User: The target is a DUF4304 domain-containing protein from Eubacteriales, possibly just one domain of it.

Target sequence: MTKQEFKEFCHEEFTKRGFKKRRNMWYLQGKGLLCGMYLQKSMSEAFYVEYDFFFGDFSNVKKYPTTYDSDVYRRIGVLTKEDKTLTGLIDYELYTPDELRPYFDKAFEEHIMPAIHYGKSCILKEADYYYHLFADDEWEEFLEKLKED

Starting minibinder: HRSDDPAYQMDAVLDEHDQRRRGLTPEESFTGMARILVAYGAAEFLPALIDEFSDFVSEDELRAAAAEVVGE

What is the site like?

Model: The target offers a strand surface bearing Gln40, Glu50 and Arg75, a loop running through Ser42, Met43 and Ser44, and nearby Tyr68, Leu89 and Asp91. The binder meets it mainly with its first and third helices. All structures and outcomes here are computed, not measured.

User: With arginine in place of the binder's Tyr8, is predicted binding tighter or looser?

Model: Tighter. Tyrosine only packs against target Leu89. Arginine keeps that contact and adds a hydrogen bond to Ser44 and a salt bridge to Asp91, so its long, charged side chain seems to suit this mixed patch. The substitution carries forward.

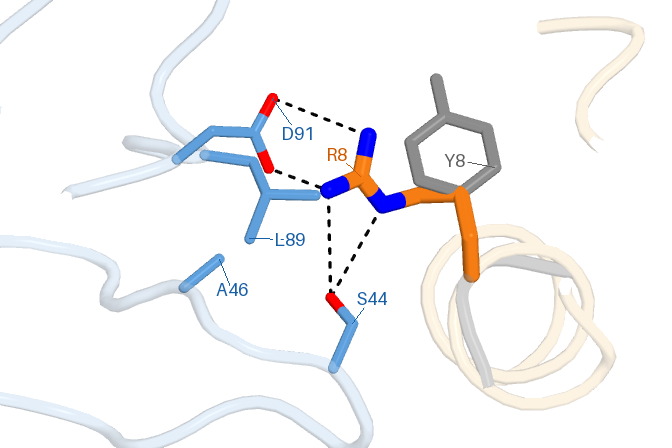
Arginine (orange) in place of binder Tyr8 (gray), with target Ser44, Leu89 and Asp91 (blue). In every panel, a dashed line is a polar contact in that particular model; the text follows the consensus of the predictions, so the two can differ.

User: Is predicted binding worse than in the best design so far with serine in place of Arg20 and glutamine in place of Arg21?

Model: Yes, it is worse. Both arginines form salt bridges with target Glu50, and Arg21 also pairs with target Asp52. Serine has no steady contact and glutamine only grazes target Leu133. Losing positive charge near these acids may matter, but the substitutions cannot be separated.

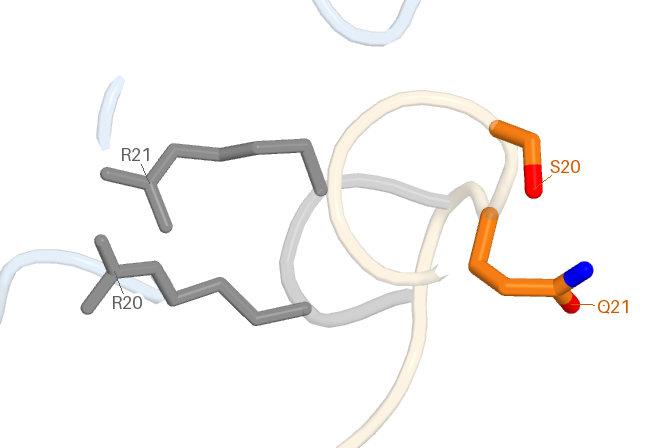
Serine and glutamine in place of binder Arg20 and Arg21, with the old binder overlaid on the new pose.

User: Does proline in place of Ala48 leave the target more firmly bound in the model?

Model: No, about as firmly. Both residues pack against target Met43. Proline often disrupts helices but seems tolerated here. Alanine stays.

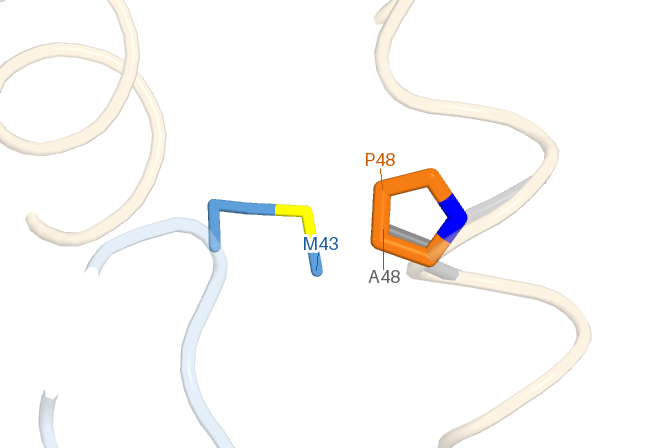
Proline in place of binder Ala48, beside target Met43.

User: Is the variant with asparagine in place of Asp15 and aspartate in place of Phe53 predicted to be tighter or looser?

Model: Looser. Binder Asp15's salt bridge to target Arg75 becomes a hydrogen bond, and binder Glu52 loses its bond to target Gln40. Position 53 skims target Tyr68 either way. The lost charge pair is a plausible cause, though either substitution could be responsible.

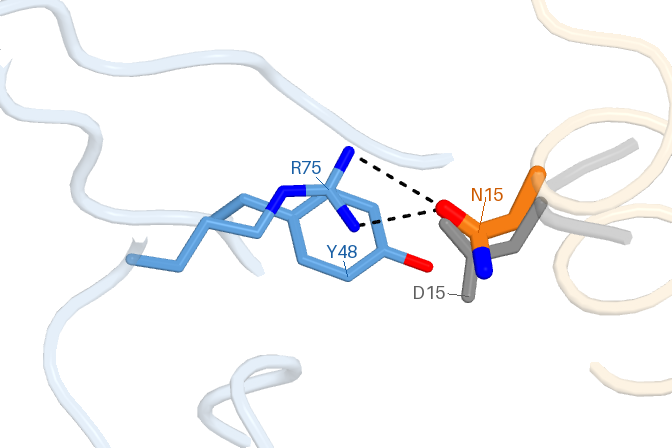
Asparagine in place of binder Asp15, near target Tyr48 and Arg75.

User: Is tyrosine in place of Leu49 expected to make a worse binder?

Model: Yes, far worse. Both residues rest against target Met43, but binder Ala48 loses its contact with that methionine. The larger ring may disturb a close fit.

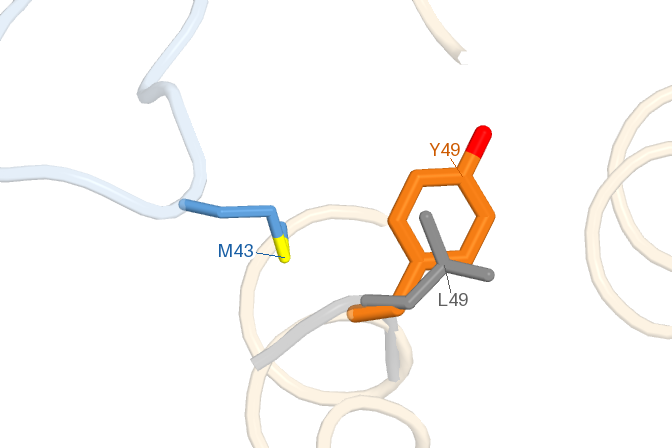
Tyrosine in place of binder Leu49, beside target Met43.

User: Would lysine in place of Arg20 give a firmer predicted hold?

Model: No, much the same, and arginine stays. Arg20 bonds to target Gln40 and Glu50 and packs against Thr67 and Tyr68, while lysine makes no lasting contact. Those interactions therefore look dispensable, at least when the positive charge remains.

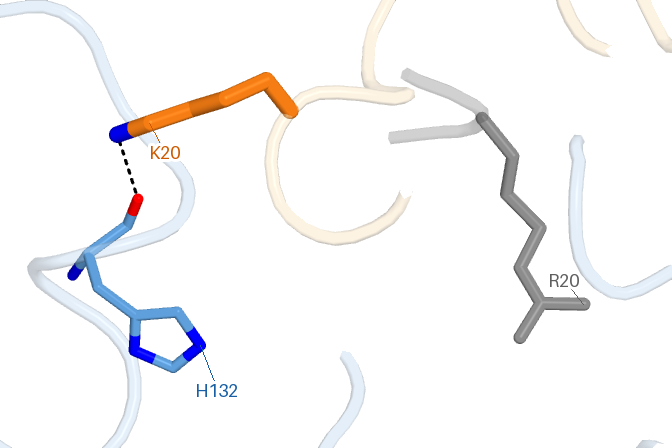
Lysine in place of binder Arg20, near target His132, with the old binder overlaid.

User: And leucine in place of Arg20: tighter or looser in the prediction?

Model: Looser. Leucine gives up the same contacts and only brushes target Leu133. Since lysine is tolerated, the difference may lie in charge or polarity.

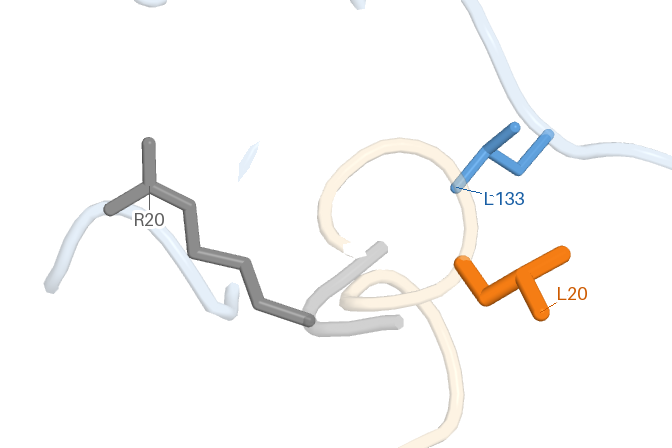
Leucine in place of binder Arg20, near target Leu133, with the old binder overlaid.

User: Does modelled binding suffer with isoleucine in place of Phe45?

Model: Yes, greatly. Isoleucine still touches target Met43, but binder Ala48 no longer does, and binder Glu52 loses its hydrogen bond to target Gln40. A smaller, branched side chain may seat the third helix less well than the flat ring.

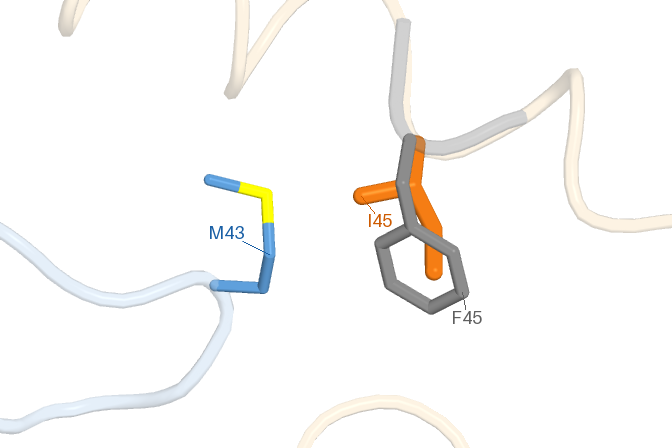
Isoleucine in place of binder Phe45, beside target Met43.

User: Is the target predicted to be held more firmly with glutamate in place of Leu14 and histidine in place of Arg20?

Model: No, less firmly. Leu14 packs against target Met43, whereas glutamate hardly reaches it, and histidine keeps none of Arg20's contacts. A charge beside the nonpolar methionine is probably unfavorable, but its share of the loss is unclear.

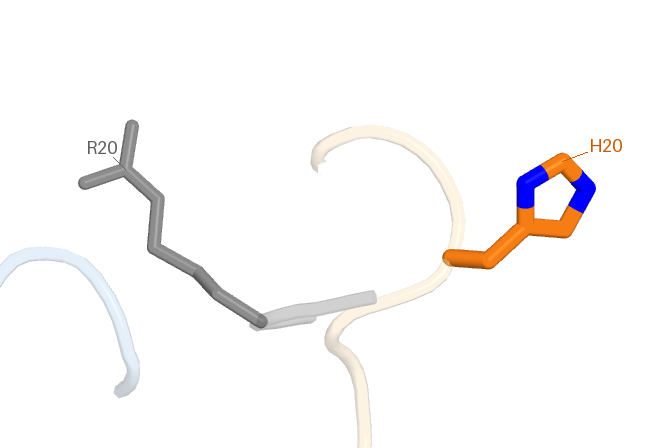
Histidine in place of binder Arg20, with the old binder overlaid.

User: Does histidine in place of Asp11 tighten or loosen predicted binding?

Model: It loosens it drastically, and the variant cannot be placed on the target with confidence. Asp11 hydrogen-bonds to target Ser42 and Ser44 and to the backbone of Met43 and Ser44. A compact carboxylate can accept several such bonds at once, which a histidine ring probably cannot match.

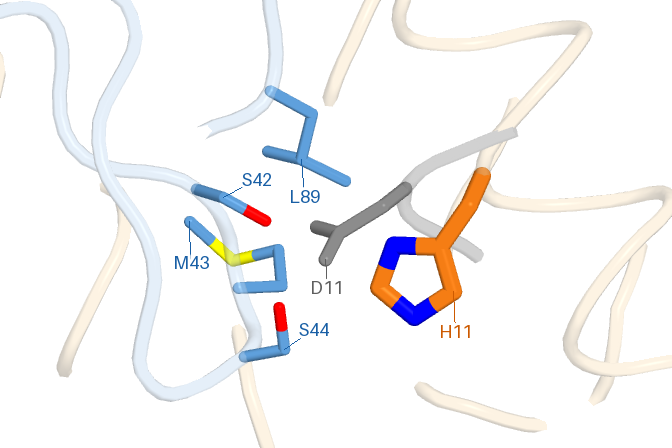
Histidine in place of binder Asp11, with target Ser42, Met43, Ser44 and Leu89.

User: Is the binder predicted to be worse with phenylalanine in place of Leu24?

Model: No, about the same. Either loop residue scarcely meets target Tyr68, so the ring seems to have little to offer. Leucine stays.

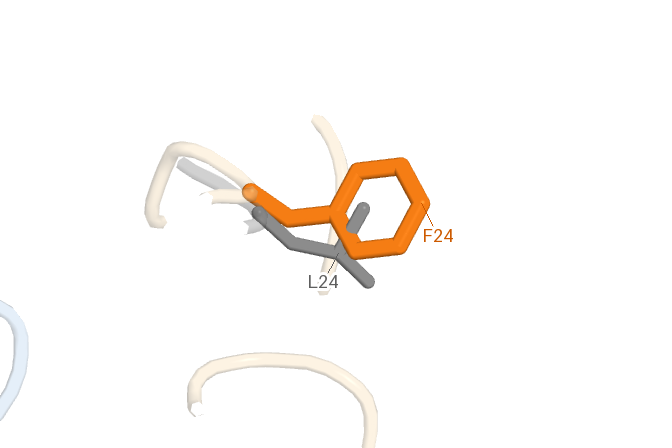
Phenylalanine in place of binder Leu24.

User: Do isoleucine in place of Arg20 and leucine in place of Phe45 give firmer modelled binding?

Model: No, less firm. Isoleucine has no stable contact with the target, while leucine still packs against target Met43. Both positions have fared poorly with aliphatic replacements, so either could contribute.

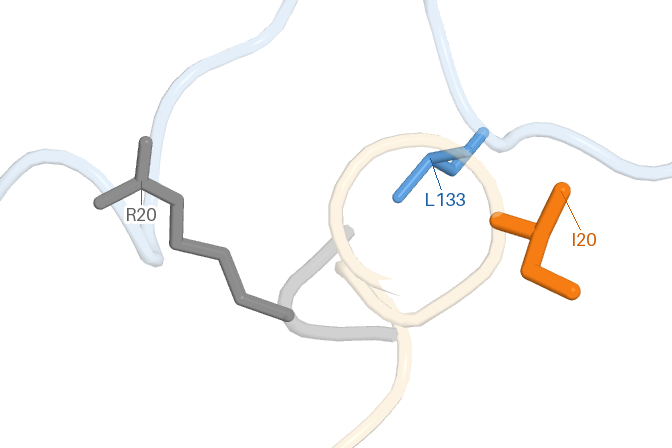
Isoleucine in place of binder Arg20, near target Leu133, with the old binder overlaid.

User: With tyrosine in place of both Arg21 and Phe53, is the prediction tighter or looser?

Model: Tighter. Arg21's salt bridges to target Glu50 and Asp52 disappear, and both tyrosines only graze target Tyr68, as Phe53 did. However, binder Arg22 now pairs with target Glu50 and hydrogen-bonds to Gln40 and Thr67. That rearrangement may explain the gain, though neither substitution can be credited alone. Both join Arg8 in the best design so far.

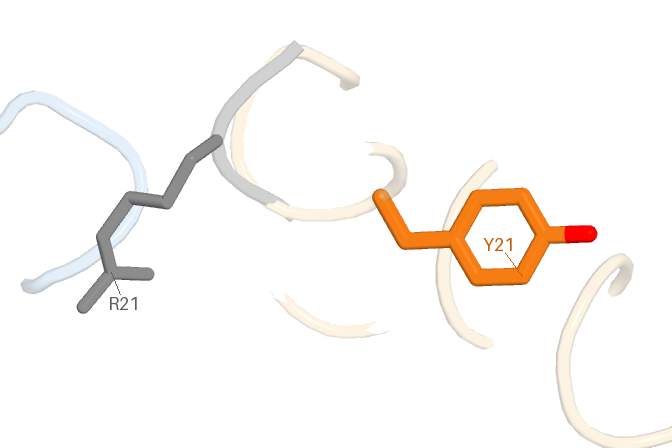
Tyrosine in place of binder Arg21, with the old binder overlaid.

User: Against that design, is leucine in place of Asp11 expected to bind worse?

Model: Yes, much worse. Leucine packs against target Ser42 and Leu89, but all of aspartate's hydrogen bonds to the loop vanish. Together with the histidine result, this suggests that the loop needs a small hydrogen-bond acceptor.

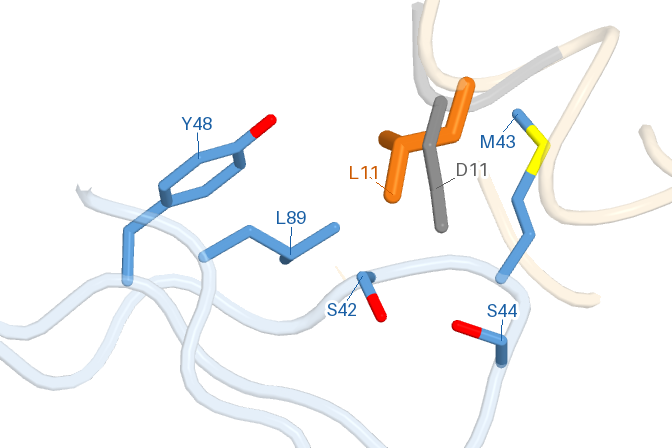
Leucine in place of binder Asp11, with target Ser42, Met43, Ser44 and Leu89.

User: Would glutamine in place of Arg22 and tyrosine in place of Phe56 make the predicted grip firmer?

Model: No, far less firm. Glutamine retains none of Arg22's contacts, and binder Asp18 loses its bonds to target Gln40, Tyr73 and Arg75. Tyrosine hydrogen-bonds to target Asn24 and Tyr38 but gives up phenylalanine's packing on Tyr38 and Thr67. Either the disrupted polar network or the reduced packing could be to blame.

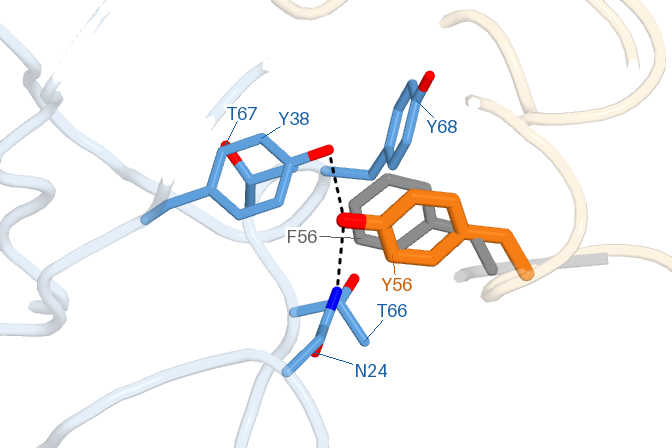
Tyrosine in place of binder Phe56, with target Asn24, Tyr38, Thr66, Thr67 and Tyr68.

User: Is modelled binding tighter or looser with lysine in place of Arg2 and phenylalanine in place of Tyr53?

Model: Looser. Arg2 forms salt bridges with target Asp91 and Glu93, while lysine keeps only the first. Position 53 still skims target Tyr68, yet binder Arg22 loses its bonds to target Gln40 and Glu50. The effect cannot be assigned to one substitution.

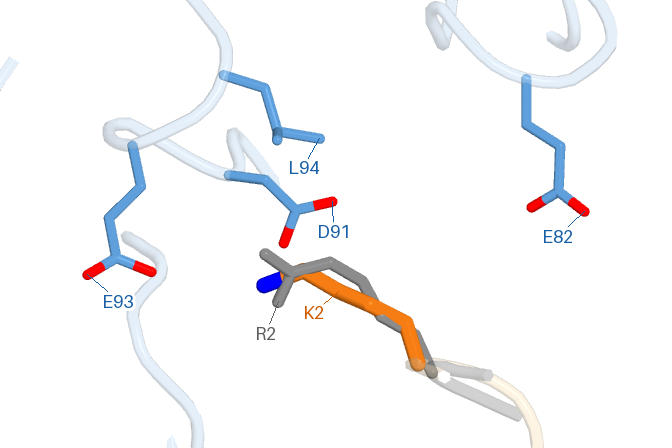
Lysine in place of binder Arg2, with target Glu82, Asp91, Glu93 and Leu94.

User: Is predicted binding worse with methionine in place of Tyr53 and tyrosine in place of Asp55?

Model: Yes, by a wide margin. Methionine gains packing on target Tyr68, but the new tyrosine trades aspartate's hydrogen bond to target Tyr38 for packing on Arg23 and Asn24. Binder Asp18 and Arg22 also lose their bonds to target Gln40. The added packing apparently fails to offset the polar losses, whichever substitution causes them.

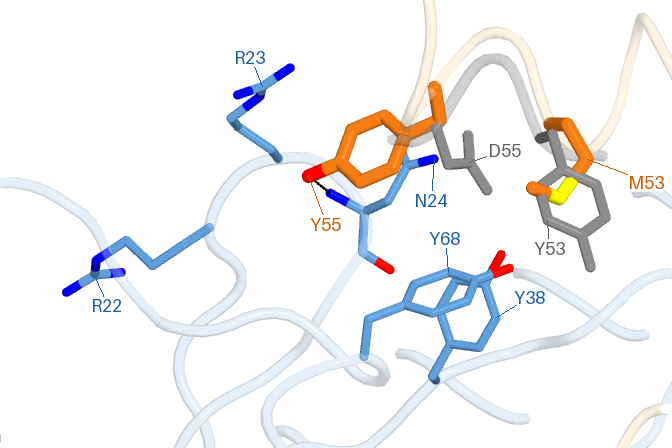
Methionine and tyrosine in place of binder Tyr53 and Asp55, with target Arg23, Asn24, Tyr38 and Tyr68.

User: Does glutamine in place of Leu14 leave the target more firmly bound, as predicted?

Model: No, much less firmly. Leucine's packing on target Met43 gives way to glancing contacts, and binder Asp18 loses its bonds to target Tyr73 and Arg75. Like glutamate, glutamine is polar, which suggests that this position needs a hydrophobic side chain.

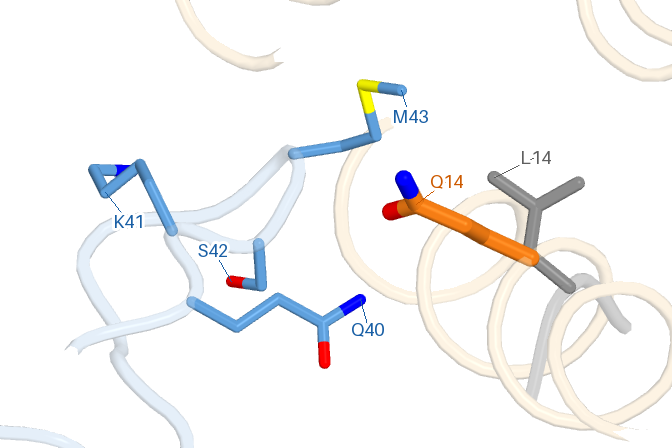
Glutamine in place of binder Leu14, with target Gln40, Lys41, Ser42 and Met43.

User: Which design is best overall, and what does this target want?

Model: The best has arginine in place of Tyr8 and tyrosine in place of both Arg21 and Phe53. It is predicted to bind far better than the starting design, with a confidently modelled interface.

Final sequence: HRSDDPARQMDAVLDEHDQRYRGLTPEESFTGMARILVAYGAAEFLPALIDEYSDFVSEDELRAAAAEVVGE

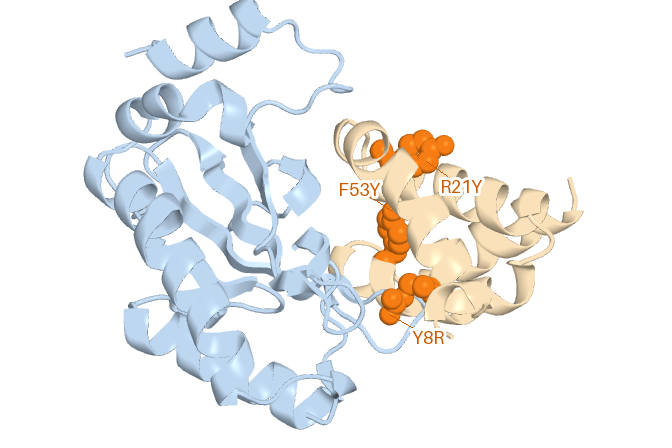
The final complex, with the target pale blue, the binder pale orange and the substituted side chains as orange spheres.

The predictions favor aspartate at binder position 11 to hydrogen-bond the target's Ser42 to Ser44 loop, and a closely fitted hydrophobic cluster of binder Leu14, Phe45 and Leu49 around target Met43. They also favor arginine at position 8, spanning target Ser44, Leu89 and Asp91.

Support is less direct for the other contacts, which change only alongside other substitutions or not at all. Binder Asp15 and Asp18 pair with target Arg75, binder Arg22 with target Glu50, and binder Arg2 with target Asp91 and Glu93. Binder Asp55 bonds to target Tyr38, while binder Phe56 packs against target Tyr38 and Tyr68.

The predictions argue against bulky or nonpolar replacements at binder position 11, polar residues at 14, isoleucine at 45, tyrosine at 49 and, probably, removing the positive charge at 20. Around target Met43, shape appears to matter as much as hydrophobicity.